The target was an MBL fold metallo-hydrolase from Actinomycetes. Its site was a largely acidic patch of helices and loops with some exposed hydrophobic surface, and the binder was a helical miniprotein of 94 residues.

Target sequence: MKMVKYGHACVRLEKDGRALAIDPGELTPEPAATEGVEAVLITHQHADHYSVERLWEVPAIYTCPGVARVLDEVDGFRELARDRVHVVRHGDTFEAAGFEVRVVGEKHHLSHLDLPPVDNTGFLLDGEVFHPGDALTRVDVPTLLLPGQAPWLTVPMMTAYLRAVAPQRAFAIHDGLVNEIGLEVLDDVLAMEARRAGREIRRPAVGETVEL

Starting binder sequence: SSRPENARAARRYIDRFYELADRLQDMLDRAVPSPRVEKMQRYVDKQRRFFDRMDRGEYGGDDDGRFSDRLVNKMYRKVRAMESIVNHLRFPER

The two are predicted to dock like this:
């Protein structure tokens, strides 16, 4: 399968001429992220992980209960697109765009002491690649899409999660909230982890294709 | 916002809605009939009824007959939805 990294937390996955996208949000300006996809998978309800503009023409949407509720509040969505939304929960399995998908996780990582976490579901595709959304959900997987930076995430938390999963390789996502200096710091940390593990651990460029 | 700002915003949203609704109606009039076109037509008709009431000053449950912050935000969200629809939905043409 091929993976293309797009802005922030969005990846496009292609296999046998079929495609899906995960988390095409408001920090994913690239039209190619969702062109011709059979499905969009959305991990949680924060605007950096979904964009209603991307969903009007998508044949199928798979997402957690929290996102479904938010989409129901978007004017016109219930009337025009609701029948394409599939609500999924931890432990569910489904097939989309030729991928076997397992749903893992229930909640966003704690982001504020006084705010209860919103719903967040991770997606494990073909047992080969895992997108956790905004959580540090542990799965046994060859390829981890690693949250690299977020307001709720420290570098020690990120590297502890990476080491706990111990994937054969990791590709950093969630990189749209920092400037170029912050990205250089992230890349330096990833390079340290790559040397330590002797594994491919890095942040792909936007639009870069990765063979999985 | 203050009430004068709300009235100005509401007028702007009403005018913008009708512009967008006319564009969308033009697309629907050219489209091949389908269940999707029928759903869109019902949606547009519903939004026109809402904005017709706003244009006539029929604000629903608001106590003083003025545009509340809540009502103006509702109008804003509906205009944003119409913009998104007009820009992103496509219908096969006859």
């Amino acid at each position: 399968m091929k993976m293309v990294k797009y802005g922030h937390a969005c990846v496009r996955l292609e296999k046998d001429g079929r495609a899906l996208a995960i988390d095409p949000g408001e920090l994913t300006p690239e039209p190619a992220a969702t062109e011709g996809v059979e499905a969009v998978l959305i991990t949680h309800q924060h605007a950096d992980h979904y964009s209603v503009e991307r969903l009007w023409e998508v044949p199928a949407i798979y997402t957690c209960p929290g996102v479904a509720r938010v989409l129901d509040e978007v004017d016109g969505f219930r009337e025009l697109a609701r029948d394409r939304v599939h609500v999924v929960r931890h432990g569910d399995t489904f097939e989309a765009a030729g991928f076997e998908v397992r749903v893992v996780g229930e909640k966003h990582h704690l982001s504020h002491l006084d705010l209860p976490p919103v719903d967040n579901t991770g997606f494990l595709l073909d047992g080969e690649v895992f997108h956790p959304g905004d959580a540090l959900t542990r799965v046994d997987v060859p390829t981890l899409l690693l949250p690299g930076q977020a307001p709720w995430l420290t570098v020690p938390m990120m590297t502890a999660y990476l080491r706990a999963v111990a994937p054969q390789r990791a590709f950093a996502i969630h990189d749209g909230l920092v400037n170029e200096i912050g990205l250089e710091v992230l890349d330096d940390v990833l390079a340290m982890e790559a040397r330590r593990a002797g594994r491919e651990i890095r942040r792909p460029a936007v639009g870069e294709t990765v063979e999985l | 916002s203050s009430r004068p700002e709300n009235a100005r915003a509401a007028r702007r949203y009403i005018d913008r809605f009708y512009e967008l609704a006319d564009r969308l109606q033009d697309m629907l009039d050219r489209a091949v009939p389908s269940p999707r076109v029928e759903k869109m037509q019902r949606y547009v008709d519903k939004q026109r009824r809402f904005f017709d009431r706003m244009d006539r000053g029929e604000y629903g449950g608001d106590d003083d007959g003025r545009f509340s912050d809540r009502l103006v935000n509702k109008m804003y969200r509906k205009v944003r939805a119409m913009e998104s629809i007009v820009n992103h939905l496509r219908f096969p043409e006859r």

On the target, Glu53, Trp56, Glu79, Leu80 and Arg84 lay in helices and Glu57, Asp75 and Gly76 in loops, with Asp83 nearby. The binder faced them with its second and third helices and the loop that followed. However plausible they look, all structures and binding effects described here were computed, and none was measured. Each mutant was compared with the parent sequence, meaning the best design up to that point.

The first mutant had tyrosine in place of Arg36, on the binder's second helix, and histidine in place of Ala81, on its third. Arg36 had formed a salt bridge with target Glu57, and Ala81 had rested against target Asp75. Mutant versus parent sequence, the predicted advantage went to the parent by a wide margin. No reliable bound structure emerged. Lost charge pairing or crowding near Asp75 could have been responsible.

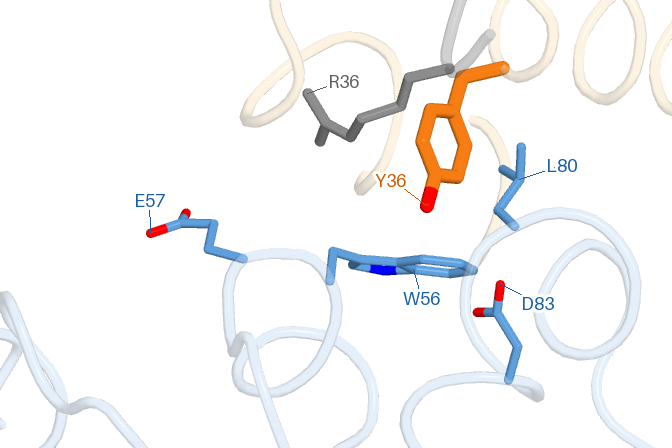
Tyrosine (orange) in place of Arg36 (gray), with target Trp56, Glu57, Leu80 and Asp83 in blue. Only one of the repeated predictions is pictured each time, with dashes for its possible hydrogen bonds; some don't hold up in repeat predictions, and the text doesn't count them.

Next came asparagine in place of His88, a third-helix residue that lay against target Glu53. It seemed that the edit left predicted affinity about where it was, and it was not kept. Asparagine made the same contact, suggesting that the histidine ring was dispensable.

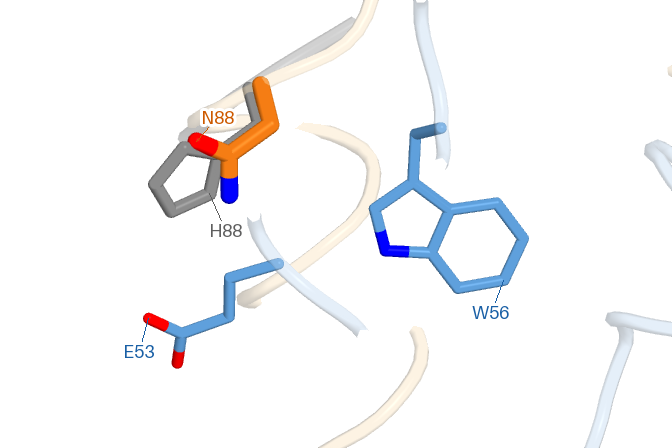
Asparagine in place of His88, beside target Glu53 and Trp56.

Glutamate was then put in place of Tyr43, which reached from the second helix to hydrogen-bond with target Asp75 and lie across Asp75, Gly76, Glu79 and Leu80. Predicted affinity was classed as compromised. The complex could not be modelled with confidence, but trading a broad ring for a negative charge between acidic residues probably cost packing and added repulsion.

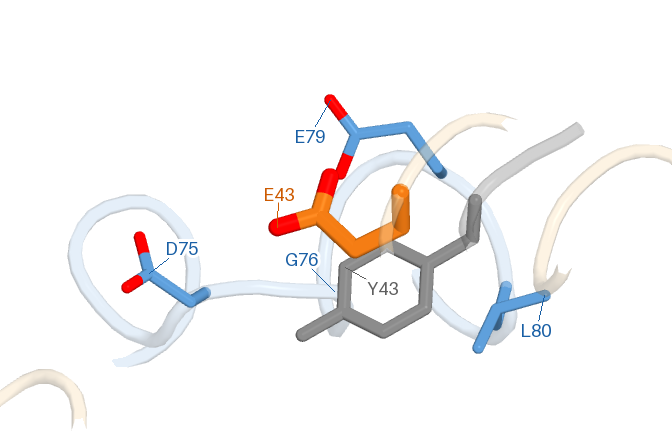
Glutamate in place of Tyr43, with target Asp75, Gly76, Glu79 and Leu80.

Another mutant combined tyrosine in place of Lys39, on the second helix, with serine in place of Lys78, on the third. Lys39 had paired with target Asp83, while Lys78 had both touched and salt-bridged target Asp75. Had these edits gone ahead, the parent sequence would have been much the better predicted binder. The mutant's placement was uncertain. Removing positive charges that faced an acidic surface was a likely cause, though neither edit was isolated.

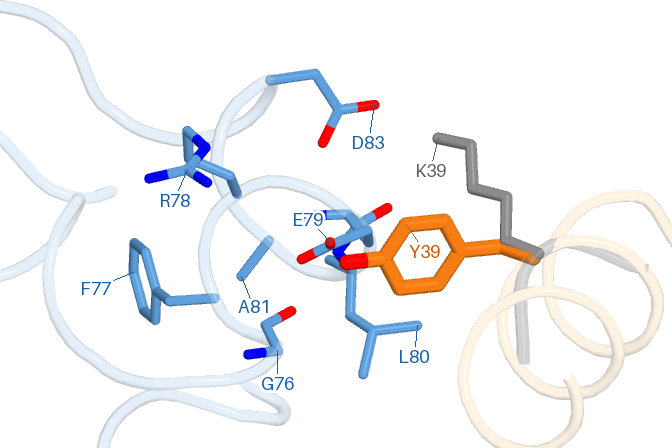
Tyrosine in place of Lys39, laid onto the parent's pose near target Glu79, Leu80 and Asp83.

In the binder's terminal loop, tyrosine went in place of Arg90, whose backbone hydrogen-bonded to target Glu57. Compared with the parent sequence, this produced roughly equivalent predicted binding, and arginine stayed. The hydrogen bond persisted, presumably because a backbone contact depends little on the side chain.

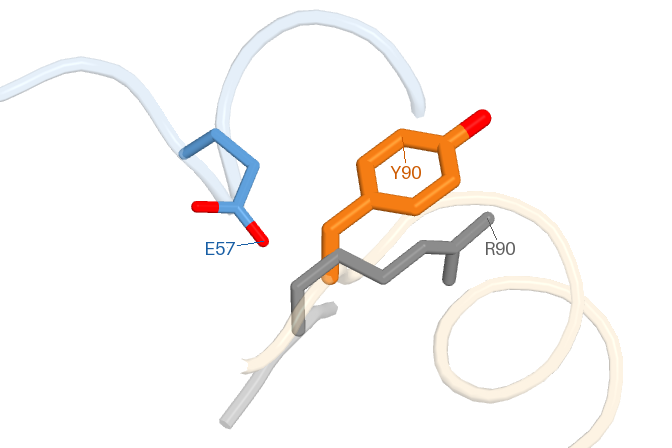
Tyrosine in place of Arg90, next to target Glu57.

Isoleucine in place of Lys39 altered the salt-bridge partner of target Asp83. The call was that predicted binding stayed essentially flat, so the parent sequence stood. Isoleucine settled against target Glu79 and Leu80, while binder Lys46 lost its salt bridge to Glu79, and binder Tyr43 and Ile85 lost touch with Leu80. The new packing may have roughly repaid these losses.

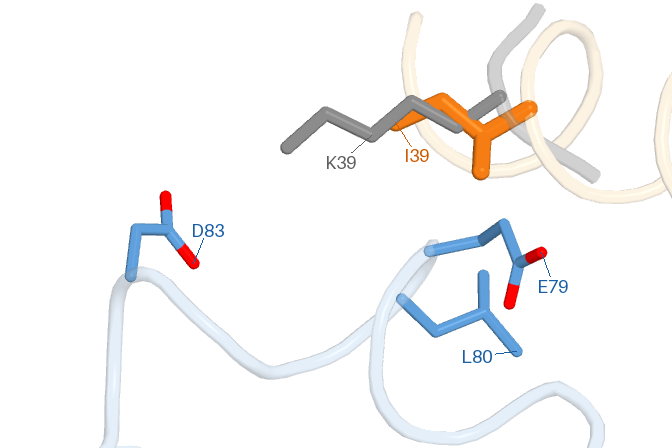
Isoleucine in place of Lys39, with target Glu79, Leu80 and Asp83.

Asparagine in place of Gln47 shortened a second-helix side chain that only grazed target Asp75. Against the parent sequence, the predicted advantage went to the mutant, which became the new parent. Asparagine also just brushed Asp75, and binder Ile85 drew away from target Leu80, so the contacts did not explain the gain.

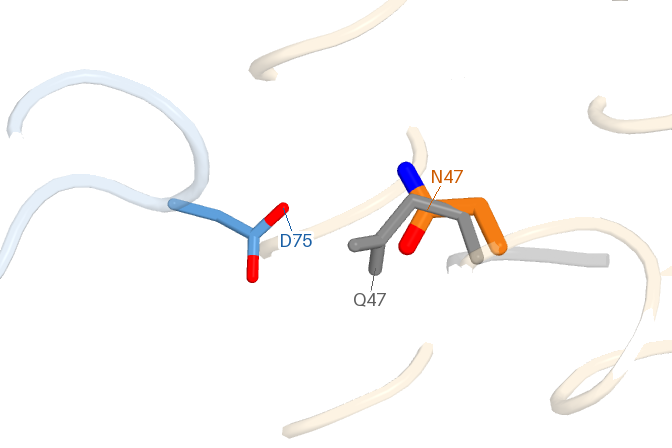
Asparagine in place of Gln47, near target Asp75.

Alanine in place of Tyr43 removed the side chain that hydrogen-bonded to target Asp75 and, in this parent, covered Asp75, Gly76 and Leu80. The edit appeared to leave computed affinity far lower. No dependable complex was found. A methyl group could presumably replace neither the ring's surface nor its hydroxyl.

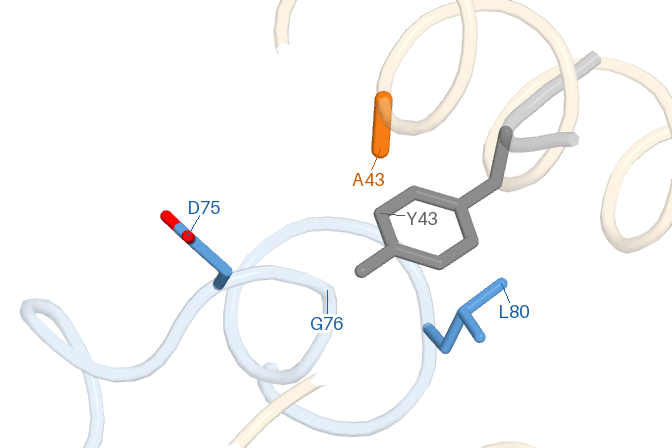
Alanine in place of Tyr43, with target Asp75, Gly76 and Leu80.

On the third helix, tryptophan was put in place of Ile85, which leaned on target Trp56. Predicted affinity fell into the severely compromised class. The binding arrangement was unresolved, but the indole was plausibly too large for a space that had suited isoleucine.

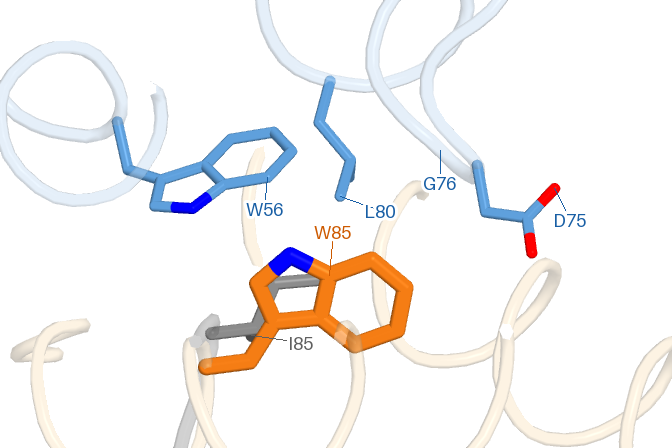
Tryptophan in place of Ile85, among target Trp56, Asp75, Gly76 and Leu80.

Isoleucine in place of Lys39 returned, now with methionine in place of Asn47. The lysine had bridged to target Asp83, and the asparagine had skimmed target Asp75. Had the pair been adopted, the parent sequence would have remained by far the better binder in the predictions. Ile39 touched target Glu79, and Met47 found no lasting partner. Binder Ile85 regained target Leu80, but binder Tyr43 lost both that contact and its hydrogen bond to Asp75. Since Ile39 alone had been neutral in an earlier parent, the methionine or the combination may have unsettled Tyr43.

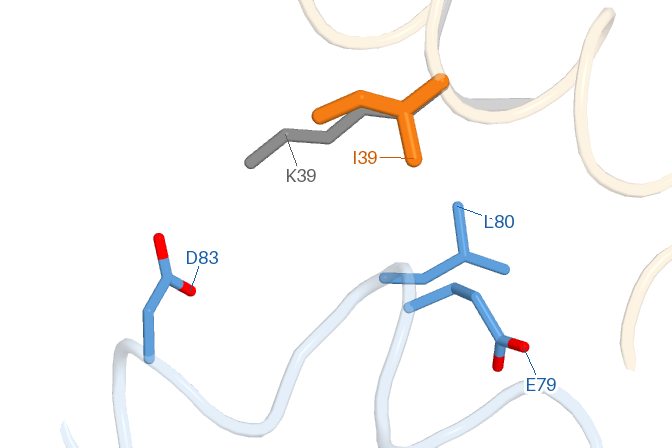
Isoleucine in place of Lys39, shown with target Glu79, Leu80 and Asp83.

Valine in place of Leu89 trimmed a loop residue that, in this parent, sat against target Trp56. Relative to the parent sequence, it produced tighter predicted binding and was carried forward. Valine kept Trp56 and also met target Glu57, as leucine had in the starting design. The shorter side chain perhaps let the loop sit more snugly.

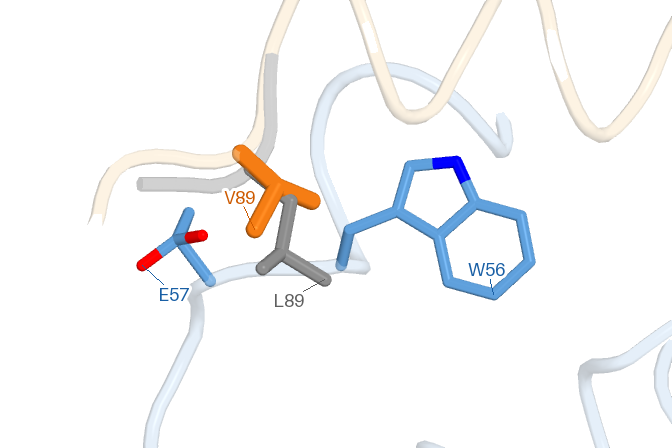
Valine in place of Leu89, beside target Trp56 and Glu57.

The second helix then received tyrosine in place of Lys46 and arginine in place of Asn47. Lys46 had salt-bridged target Glu79, whereas Asn47 had scarcely reached target Asp75. Here the call was that predicted binding went down. Arg47 formed salt bridges with both acids, but Tyr46 made no consistent contact. The new charge pairs apparently did not offset the loss of lysine or asparagine, although the edits were not separated.

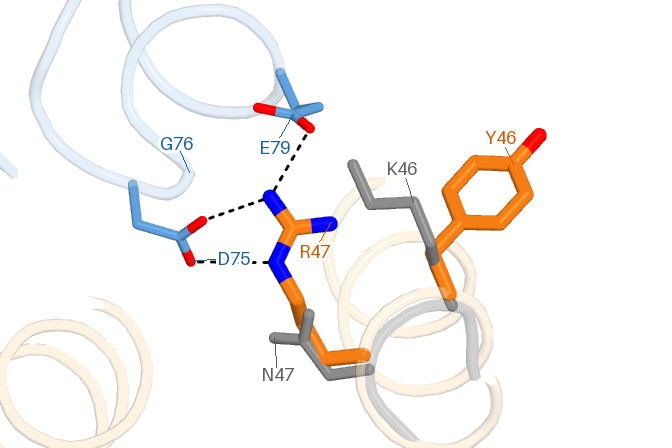
Arginine in place of Asn47 and tyrosine in place of Lys46, with target Asp75, Gly76 and Glu79.

The next mutant carried alanine in place of Met40, on the second helix, and methionine in place of His88. The old residues had contacted target Leu80 and Glu53, respectively. Set against the parent sequence, the mutant held the predicted advantage, and both edits were kept. Ala40 hardly reached Leu80, while Met88 spanned target Glu53 and Trp56. Binder Arg36 gained hydrogen bonds to the target backbone at Trp56 and Leu80, and binder Lys39 exchanged its Asp83 salt bridge for packing against target Glu79. Binder Tyr43 lost Leu80, and Val89 lost target Glu57. Methionine may have suited the indole of Trp56, and alanine may have made room for Arg36, but neither could be credited alone.

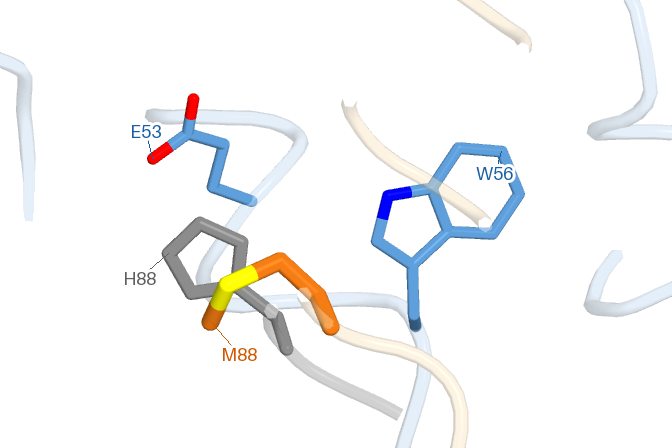
Methionine in place of His88, with target Glu53 and Trp56.

Arginine in place of Lys78 kept the charge of a residue that lay against target Asp75 and formed a salt bridge with it. It seemed that this left modelled affinity lower. Arginine made only glancing contact, and a hydrogen bond that binder Asn47 by now made to Asp75 disappeared. The shape of lysine probably mattered along with its charge.

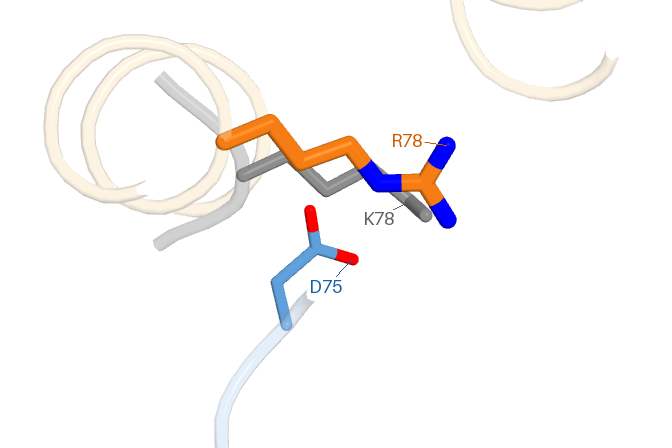
Arginine in place of Lys78, near target Asp75.

Aspartate was put in place of Ser84, a third-helix residue hydrogen-bonded to target Trp56. Predicted affinity was classed as badly compromised. Aspartate kept that bond and added packing against Trp56, and binder Arg90 came to rest on target Glu57. At target Asp75, however, the Asn47 hydrogen bond and Lys78 packing were lost. The larger side chain may have shifted the binder, with its charge a possible further burden near target Glu53.

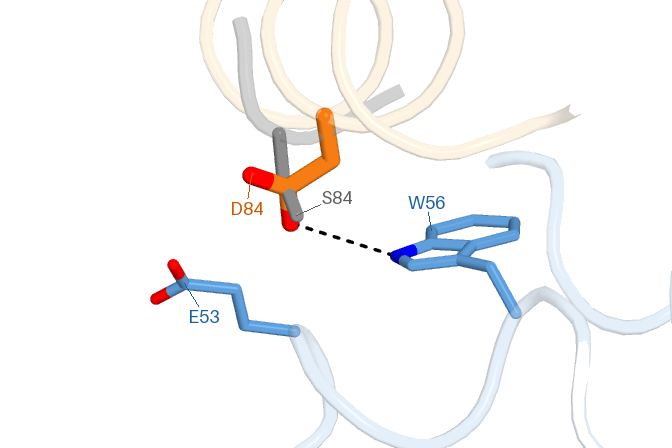
Aspartate in place of Ser84, beside target Glu53 and Trp56.

Leucine in place of Ala40 was paired with glutamate in place of Tyr43. Ala40 had lightly touched target Leu80, and Tyr43 had hydrogen-bonded to target Asp75 while covering Asp75, Gly76 and Glu79. Had these edits gone ahead, the parent sequence would have been the far stronger predicted binder. No trustworthy structure resulted. Glutamate had already been unfavorable alone, making it a likely contributor, while leucine's share was unknown.

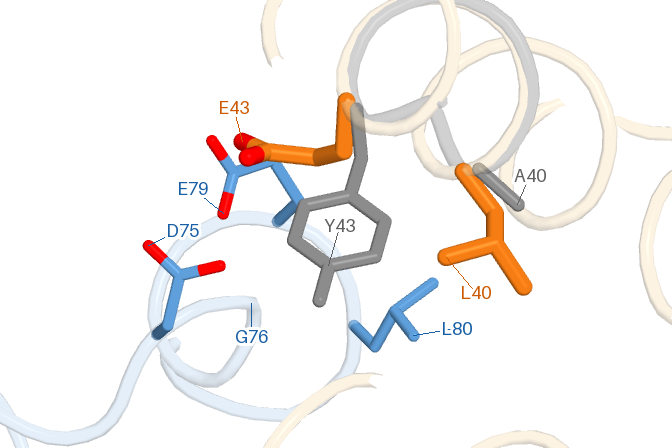
Glutamate in place of Tyr43 and leucine in place of Ala40, laid onto the parent's pose with target Asp75, Gly76, Glu79 and Leu80.

Asparagine in place of Tyr43 came with lysine in place of Ala81. Both old residues had touched target Asp75, the tyrosine also hydrogen-bonding to it and reaching Gly76 and Glu79. Compared with the parent sequence, the edits produced much looser predicted binding. The new contacts could not be established. Loss of the ring was a plausible cause, and lysine, despite its complementary charge, may not have fitted in alanine's space.

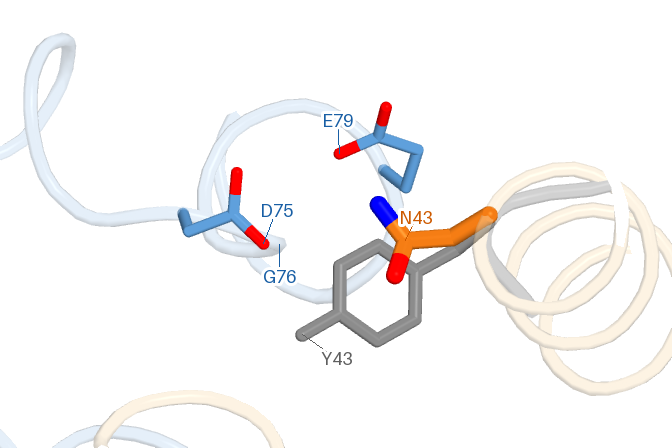
Asparagine in place of Tyr43, laid onto the parent's pose with target Asp75, Gly76 and Glu79.

Valine in place of Ser84 put a branched, nonpolar group where serine had hydrogen-bonded to target Trp56. The call was that predicted binding went sharply down. Valine touched Trp56 without the bond. Binder Lys39 and Arg80 gained salt bridges to target Asp83 and Glu53, respectively, and binder Arg90 packed against target Glu57. Yet binder Arg36 lost its bond to the Leu80 backbone, and Asp75 again lost the Asn47 bond and Lys78 packing. Because aspartate had caused similar losses while keeping the Trp56 bond, added bulk was the likeliest shared cause.

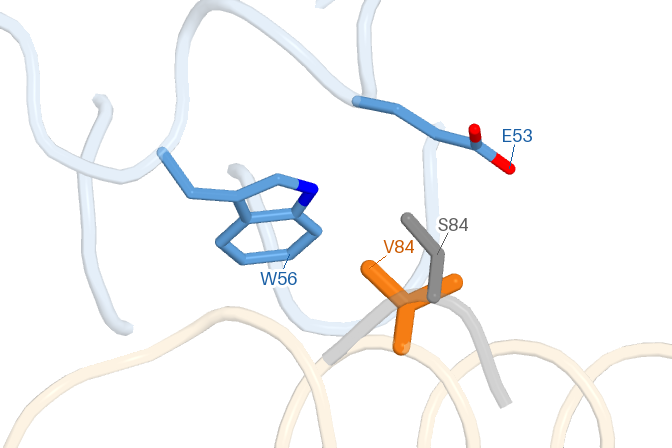
Valine in place of Ser84, beside target Glu53 and Trp56.

The best design overall had alanine in place of Met40, asparagine in place of Gln47, methionine in place of His88 and valine in place of Leu89. It was predicted to bind far better than the starting design, and its interface was modelled with confidence.

Final binder sequence: SSRPENARAARRYIDRFYELADRLQDMLDRAVPSPRVEKAQRYVDKNRRFFDRMDRGEYGGDDDGRFSDRLVNKMYRKVRAMESIVNMVRFPER

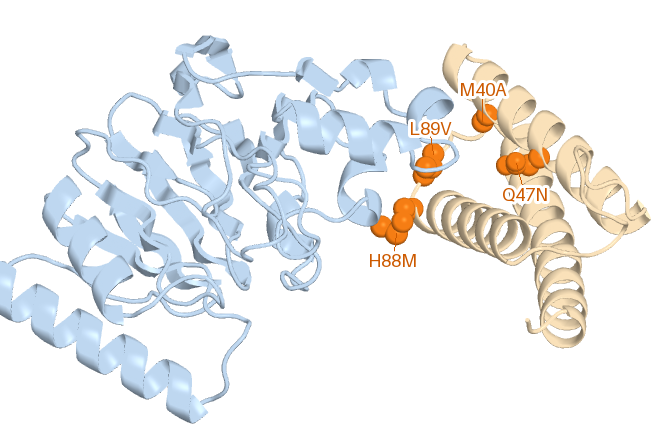
The whole final complex, with the target pale blue, the binder pale orange and the side chains that differ from the start as orange spheres.

The predictions favored a binder anchored around target Asp75 and Trp56. At Asp75, they favored tyrosine at binder position 43 for its ring and hydroxyl, asparagine at 47 and lysine at 78. Alanine stayed at 81, although larger residues there were tried only alongside other edits. Around Trp56, they favored a small serine at 84 and medium-sized hydrophobic residues: isoleucine at 85, valine at 89 and methionine at 88, the last together with alanine at 40. Binder Arg36 and Lys46 supplied positive partners for target Glu57 and Glu79, even though Arg36 lay close to the like charge of target Arg84. Positions 39 and 90 each tolerated a single edit.

The predictions argued against replacing Tyr43, enlarging positions 84 or 85, and swapping Lys78 even for arginine. They also favored preserving the contacts around Asp75 over collecting new ones, since extra salt bridges repeatedly appeared in mutants with weaker predicted binding.